Side-chain replacements in a nanobody against a SoxY domain protein

The target is an Ig-like SoxY domain-containing protein, and the binder is a 126-residue nanobody. All structures and binding changes here come from computer prediction, with nothing measured in the lab.

Target sequence: MQTRRQNMKQTVALVGALASTGLLPLPARAFNKKAFEAKSVLDAAKAFGGDTLVESKEVTIQGPDIAENGAVVPLGAATTAAGVKHMLILVEKNPNVLVAMFNVSDAVVPNFATRAKMGQSSDVYALAVMNDGRALFAKKEVKVTLGGCGG

Starting design: QVQLVESGGGLVQAGGSLRLSCAASGNISDFNIVGWYRQTPGSQRELVATIIIDKTYYAGNTNYVDSVKGRFTISGDNAKNTVYLQMSSLKPEDTAVYYCNLADVLDPGGQQYNYWGQGTQVTVSS

Co-folded model of the target and the binder:
């Protein structure tokens, strides 16, 4: 019997926070390297097929108003939009803006979290990269009192 | 396996209050997102509120859709593995089946497992 737990299949997707550590196969690291070196929100979106940024209430970005320790900032991203292929979490003022990328399937509620390093106060973004080439987004400011090393 | 049990639904008059509970059992990591969703017949489930639970860094960051801001409060009790939705100033349009979702983050930047409860009915009469 080759029965697998369905919840484990939902989580096999590679998460970008670990991509720079060498834990991914070499072809996957090479393919994703440029995205994780992006210096702007738009460039990161374009790396995943998001050509146009559109602010939308269908996307949620969640994080503290004030992070007392920028070394570890919990951030969340969610969407109710249909036709999403990737969710991204980004920190605009990090040297590399992309913190995490999550692959979205039709069997999964797109509601994701990661821990980010933020060296300074910044807008943080959640992007839903659509199958049609739009990147729907929400943003909020996170103020950092004790900075961490950003990505 | 993680299991979620919602409770606290019922019938209430407009302007009233209810507190929903989402009790989680099983092996849950220290980092997860809990969300309340609601659904009316013939519609997709819509997000209502979320809370990030990070037991290591004691985060409890919350978010709400505009239609419930100021009326609903999501909160957690980590000792009981329970998340609450305190609903006040209820309106007939809040009538729905309310579902809890837990997204368990097993490895930051890695695997994430989603679990759903069975739902609890909230009915708000005019």
């Amino acid at each position: 019997m080759q029965t697998r737990r369905q919840n484990m299949k939902q989580t096999v997707a590679l998460v970008g926070a670990l991509a720079s550590t060498g834990l991914l196969p070499l072809p996957a690291r090479a393919f994703n390297k440029k995205a994780f070196e992006a210096k702007s929100v738009l460039d990161a979106a374009k790396a995943f097929g998001g050509d146009t940024l559109v602010e939308s209430k269908e996307v949620t970005i969640q994080g503290p108003d004030i992070a007392e320790n920028g070394a570890v900032v919990p951030l969340g991203a969610a969407t109710t939009a249909a036709g999403v292929k990737h969710m991204l979490i980004l920190v605009e003022k990090n040297p590399n803006v992309l913190v995490a990328m999550f692959n979205v399937s039709d069997a999964v509620v797109p509601n994701f979290a990661t821990r980010a390093k933020m060296g300074q106060s910044s807008d943080v973004y959640a992007l839903a990269v659509m199958n049609d080439g739009r990147a729907l987004f929400a943003k909020k400011e996170v103020k950092v009192t004790l900075g961490g090393c950003g990505g | 396996q993680v299991q979620l049990v919602e409770s606290g639904g019922g019938l209430v008059q407009a302007g009233g209050s209810l507190r929903l509970s989402c009790a989680a059992s099983g092996n849950i990591s220290d980092f997860n997102i809990v969300g309340w969703y609601r659904q009316t017949p013939g519609s997709q489930r819509e997000l209502v509120a979320t809370i990030i639970i990070d037991k290591t860094y004691y985060a409890g960051n919350t978010n709400y859709v505009d239609s419930v801001k100021g009326r609903f409060t999501i909160s957690g009790d980590n000792a009981k593995n329970t998340v609450y939705l305190q609903m006040s100033s209820l309106k007939p349009e809040d009538t729905a089946v309310y579902y809890c979702n837990l997204a368990d983050v097993l490895d930051p930047g890695g695997q994430q497992y989603n679990y759903w409860g069975q739902g609890t009915q909230v009915t708000v009469s005019s």

Numbering runs sequentially along each chain, without an antibody scheme. The starting design sits against the target's strands. In CDR1, F31 and I33 cover target P74, N111 and A113 through R115. CDR2 meets target Q62, P74 and L75, while CDR3 reaches target M8, T11, N111 and F112. Binder D54 and D66 form salt bridges with target R115 and K57. Each variant alters the binder and is compared with the working design, the best so far.

Variant 1. F31->V replaces a CDR1 ring lying on target P74, A113, T114 and R115, and G109->Y replaces a CDR3 glycine grazing target T114. The predicted verdict is strongly detrimental, so the starting design stays. No reliable pose emerges. Valine may cover too little surface, or tyrosine may restrict a flexible loop.

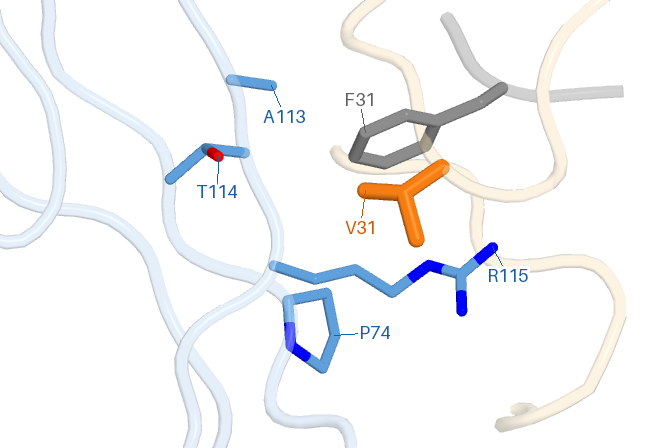
F31->V near target P74, A113, T114 and R115, with the old side chain gray, the new one orange and target residues blue. These views use one predicted model apiece and draw its polar contacts as dashes; the description keeps to bonds found in a majority of the models.

Variant 2. The changes are F31->T, I33->N, I52->L and G110->K. Besides the F31 contacts above, I33 rests on target N111 and A113, and I52 on target Q62, P74 and L75; G110 has no lasting partner. The predicted outcome is an improvement, and all four enter the working design. In a shifted pose, T31 hydrogen-bonds to target R115, and N33 to target Q62, N111 and the F112 backbone. L52 keeps the same partners, and K110 finds none. Polar groups probably suit these exposed donors and acceptors, though no replacement is tested alone.

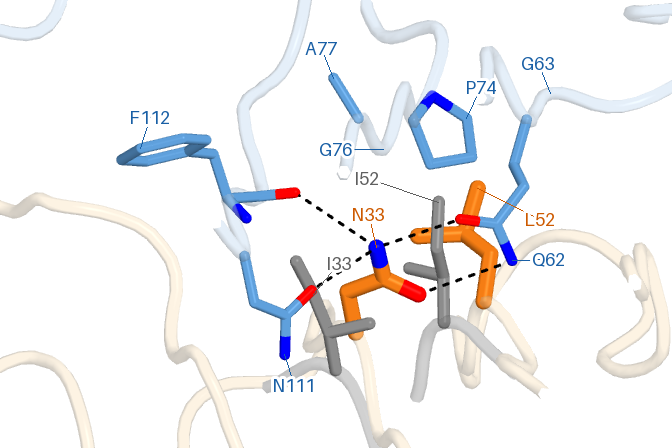
I33->N and I52->L among target Q62, P74, N111 and F112.

Variant 3. T31->F and L52->I restore starting residues where threonine bonds to target R115 and leucine contacts target Q62, P74 and L75. In CDR3, P108->E alters a residue without stable contacts, and Q111->L one brushing target K9. Here the set lowers predicted binding and is dropped. F31 regains its broad contact but cannot make the hydrogen bond, and I52 misses target P74. E108 and L111 touch little. The pose also moves and binder N101 loses its bond to target N111, so weakened polar pairing may be responsible.

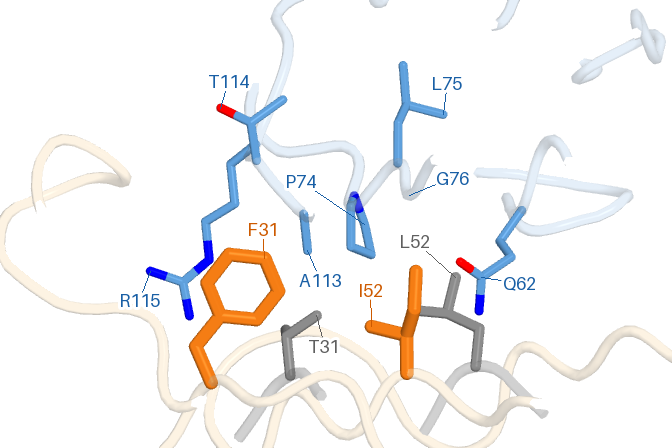
L52->I and T31->F beside target Q62, P74, L75 and R115.

Variant 4. N33->V and L52->I change the hydrogen-bonding asparagine and the leucine on target P74. Y57->K removes a CDR2 ring touching target A67, P74 and the N69 backbone, and D104->L alters a CDR3 residue just reaching target A113. The combination is worth a look because it severely impairs modelled binding, and it is discarded. The complex has no dependable pose. Valine cannot supply asparagine's side-chain bonds, one plausible cause among several.

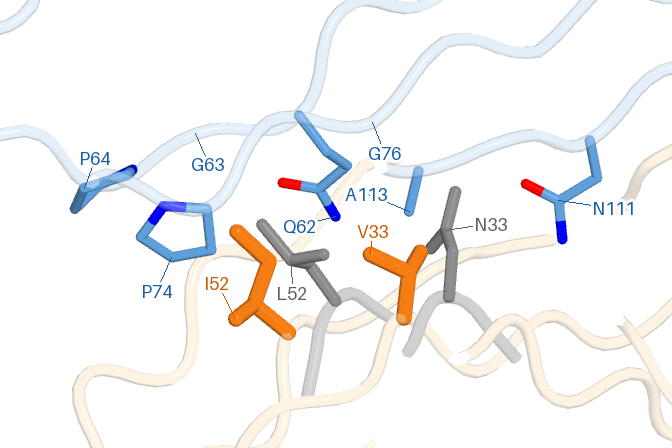
L52->I and N33->V with target Q62, P74, N111 and A113.

Variant 5. D54->E and Y57->W enlarge two CDR2 residues resting on target P74, the tyrosine also meeting target A67 and N69. The computed call is that binding is down, and neither is kept. The pose shifts, leaving E54 hardly on the proline and W57 without a stable partner. Larger side chains seem to fit this patch poorly.

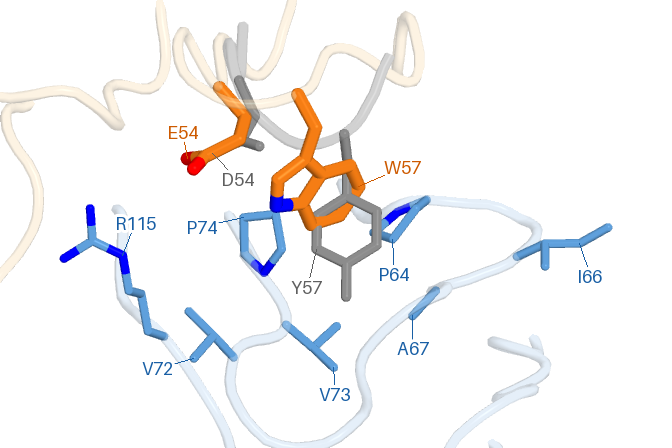
Y57->W and D54->E near target P64, A67, P74 and R115.

Variant 6. In CDR1, D30->L replaces a residue skimming target R115, and N33->D changes the amide bonded to target Q62, N111 and F112. The predicted verdict is heavily detrimental, and the working design stands. Its placement on the target becomes uncertain. Aspartate has asparagine's shape, but its charged side chain cannot donate a hydrogen bond, which may break the network.

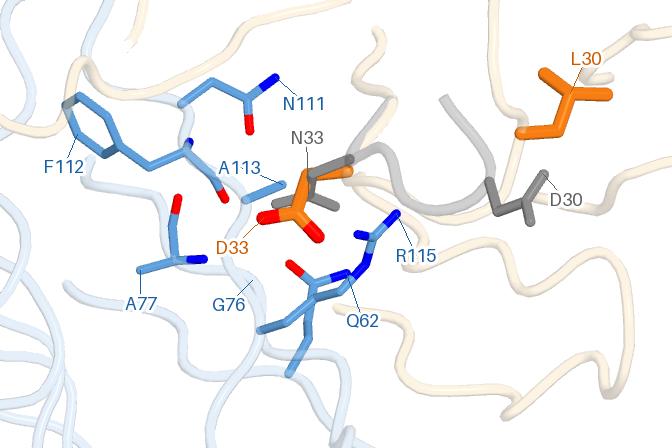
N33->D and D30->L, overlaid on the earlier design's pose, near target Q62, N111, F112 and R115.

Variant 7. Two changes are made: N33->A removes that same amide, and L52->I rebranches the side chain on target Q62, P74 and L75. The expected outcome is a steep decline, so both are rejected. No convincing pose is found. Since I52 allows a pose in the starting design and variant 3, the missing amide is the likelier cause.

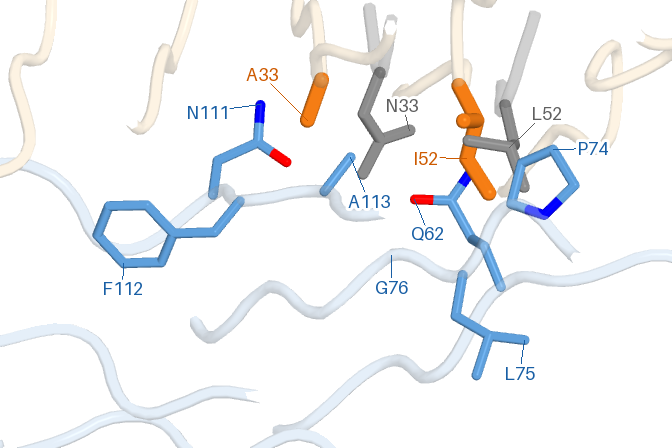
L52->I and N33->A among target Q62, P74, N111 and F112.

Variant 8. G35->N adds a side chain where CDR1 just meets target N111, and D54->E lengthens the residue on target P74. Here the pair sharply lowers predicted binding and is set aside. The binder has no trustworthy placement. Variant 5 retains a pose with E54, so crowding at position 35 is a reasonable suspicion.

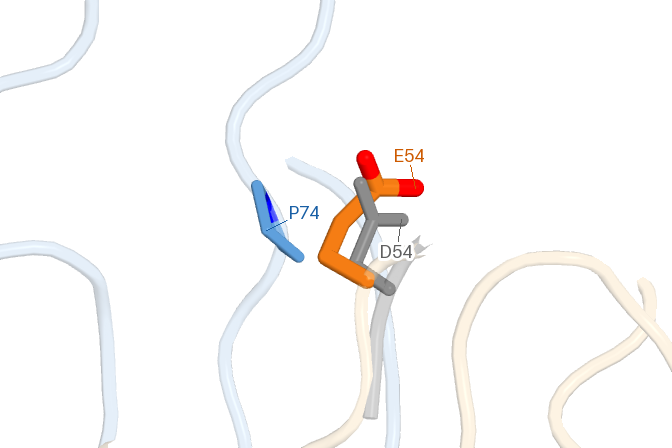
D54->E, overlaid on the earlier design's pose, beside target P74.

Variant 9. D107->V and Q111->L make CDR3 more hydrophobic. D107 has no persistent partner, and Q111 only brushes target K9. The pair merits attention because it improves modelled binding, and both join the working design. Neither new residue holds a contact, and binder L106 loses its packing against target L14. The contacts do not explain the gain.

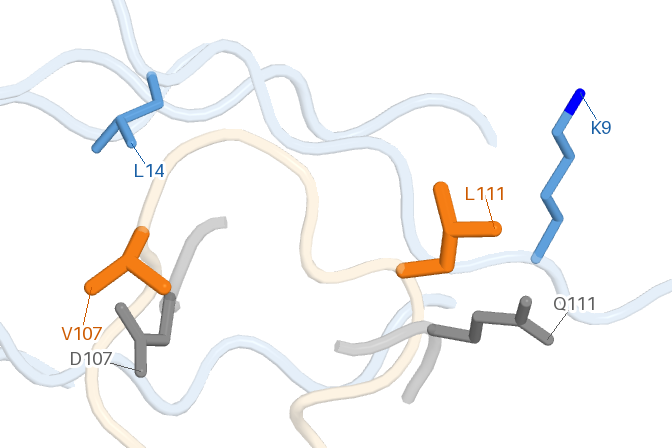
Q111->L and D107->V with target K9 and L14.

Variant 10. S29->W in CDR1 replaces a serine grazing target R115, and L106->Y in CDR3 a leucine lightly touching target V12, L14 and A113. The computed call is that binding is far down, so neither carries forward. W29 finds no stable partner, while Y106 lies on target A100 and T114 and pairs backbones with target A113. The pose shifts and binder W116 leaves target V109. The added bulk may gain local contacts at the expense of overall fit.

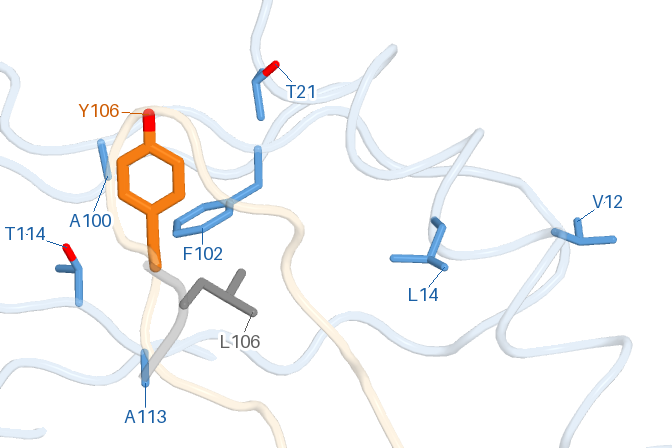
L106->Y among target L14, A100, A113 and T114.

Variant 11. T31->F replaces the threonine touching target P74 and bonded to target R115, while T56->D adds charge at a CDR2 position without lasting contacts. The predicted verdict is very detrimental, and the pair is dropped. No clear pose remains. Losing the hydroxyl may matter, but F31 permits a pose in variant 3, so D56 may contribute.

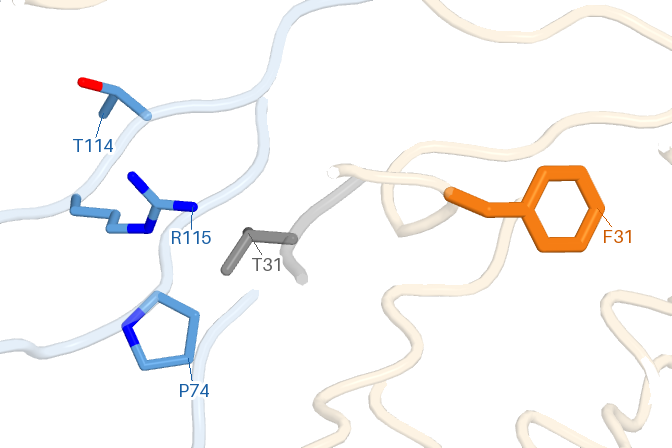
T31->F, overlaid on the earlier design's pose, near target P74, T114 and R115.

Variant 12. The changes are S29->L, T50->H, Y57->E and L106->V. In CDR2, T50 hydrogen-bonds to target Q62, and Y57 contacts target P64, A67, P74 and the E68 backbone. S29 and L106 touch the target only lightly. The predicted outcome is a large decline, and none is retained. The pose is unresolved. Histidine may crowd target Q62, and glutamate may suit the proline patch poorly.

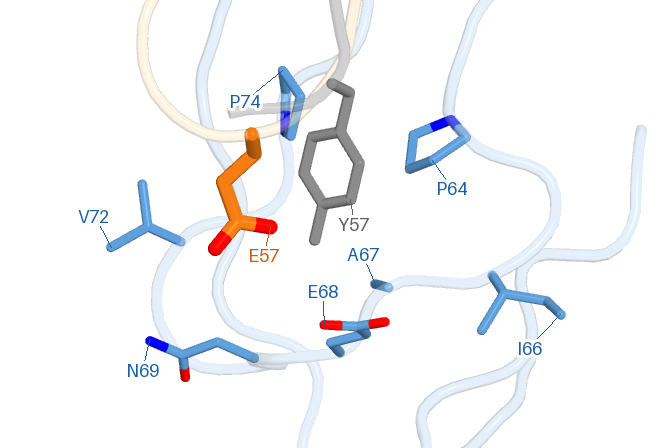
Y57->E, overlaid on the earlier design's pose, with target P64, A67, E68 and P74.

Variant 13. N33->F and, in CDR3, N101->Y replace two amides that hydrogen-bond to target N111. Here the rings greatly lower expected binding and are rejected. F33 spreads over target Q62, G76 through A78 and N111 through A113. Y101 touches target V109 and bonds to the target N111 backbone, while binder A103 loses target N111 and F112. Broader packing apparently cannot replace well-matched hydrogen bonds.

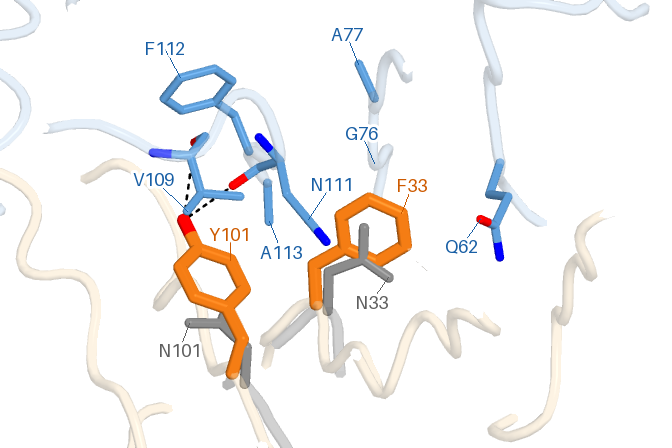
N33->F and N101->Y around target Q62, V109, N111 and F112.

Variant 14. Y57->I replaces the ring on target P64, A67, E68 and P74, and Y58->S a neighbor with no stable partner. This pair is of interest because it improves predicted binding, and both enter the working design. I57 keeps both prolines, while S58 stays free. Binder A59 gains a backbone bond with target D65, and G60 one with target K140, although N61 loses target Q62. Smaller side chains may let the backbone settle closer.

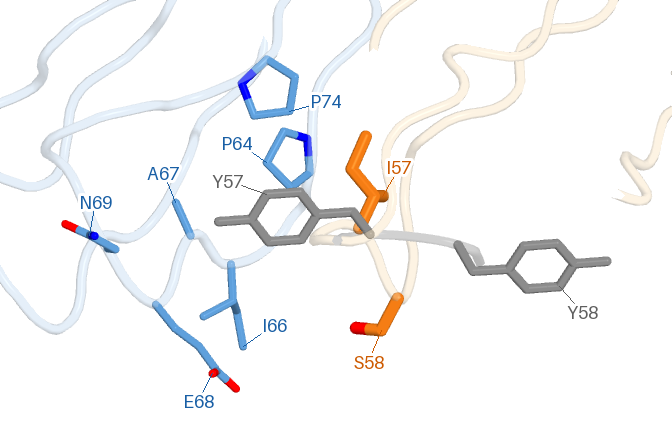
Y57->I and Y58->S near target P64, A67, E68 and P74.

Variant 15. N33->D charges the residue bonded to target Q62, N111 and F112, and V105->Y enlarges a CDR3 residue lying on target A113, T114 and R115. The computed call is that binding is sharply down, so the working design stays. No credible pose appears. The result echoes variant 6, casting suspicion on aspartate, though tyrosine may also crowd the strand.

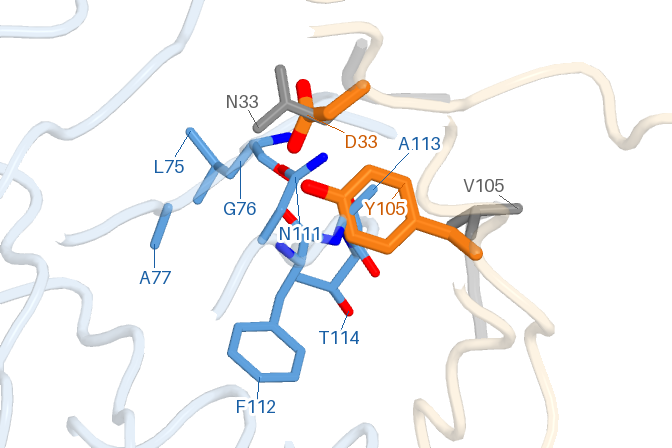
N33->D and V105->Y, overlaid on the earlier design's pose, near target N111, F112, A113 and T114.

The best design overall is variant 14, carrying F31->T, I33->N, I52->L, Y57->I, Y58->S, D107->V, G110->K and Q111->L. Its modelled interface is confident, and its predicted binding is far better than that of the start.

Final design: QVQLVESGGGLVQAGGSLRLSCAASGNISDTNNVGWYRQTPGSQRELVATILIDKTISAGNTNYVDSVKGRFTISGDNAKNTVYLQMSSLKPEDTAVYYCNLADVLVPGKLQYNYWGQGTQVTVSS

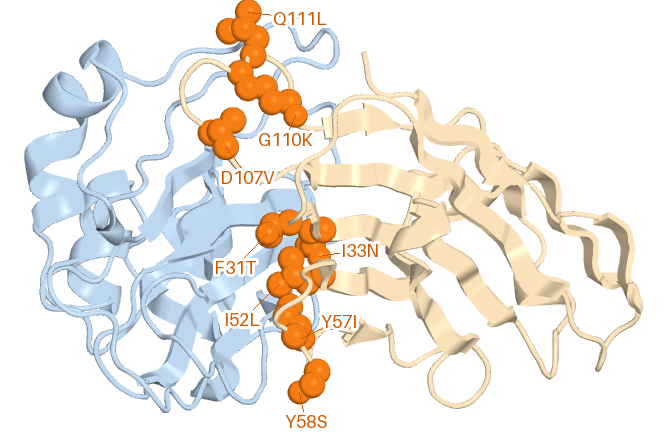
The whole final complex, with the target pale blue, the binder pale orange and side chains that differ from the start as orange spheres.

The predictions favor small polar residues facing the target's strands. Binder N33 links target Q62, N111 and F112, supported by T50 on target Q62, N101 on target N111 and T31 on target R115. Beside them, medium aliphatic residues suit the surface: L52 and I57 at the target prolines, and V105 and L106 along target A113 through R115. Backbone bonds from binder A59, G60 and L106, and the salt bridge from binder D66 to target K57, extend the interface.

Because replacements come in groups, individual preferences remain inferences. The predictions most consistently disfavor giving up N33, whether for alanine, valine, aspartate or phenylalanine. They also argue against restoring F31 or I52, lengthening D54, enlarging G35, placing charge or tryptophan at position 57, and putting tyrosine at 101, 105 or 106.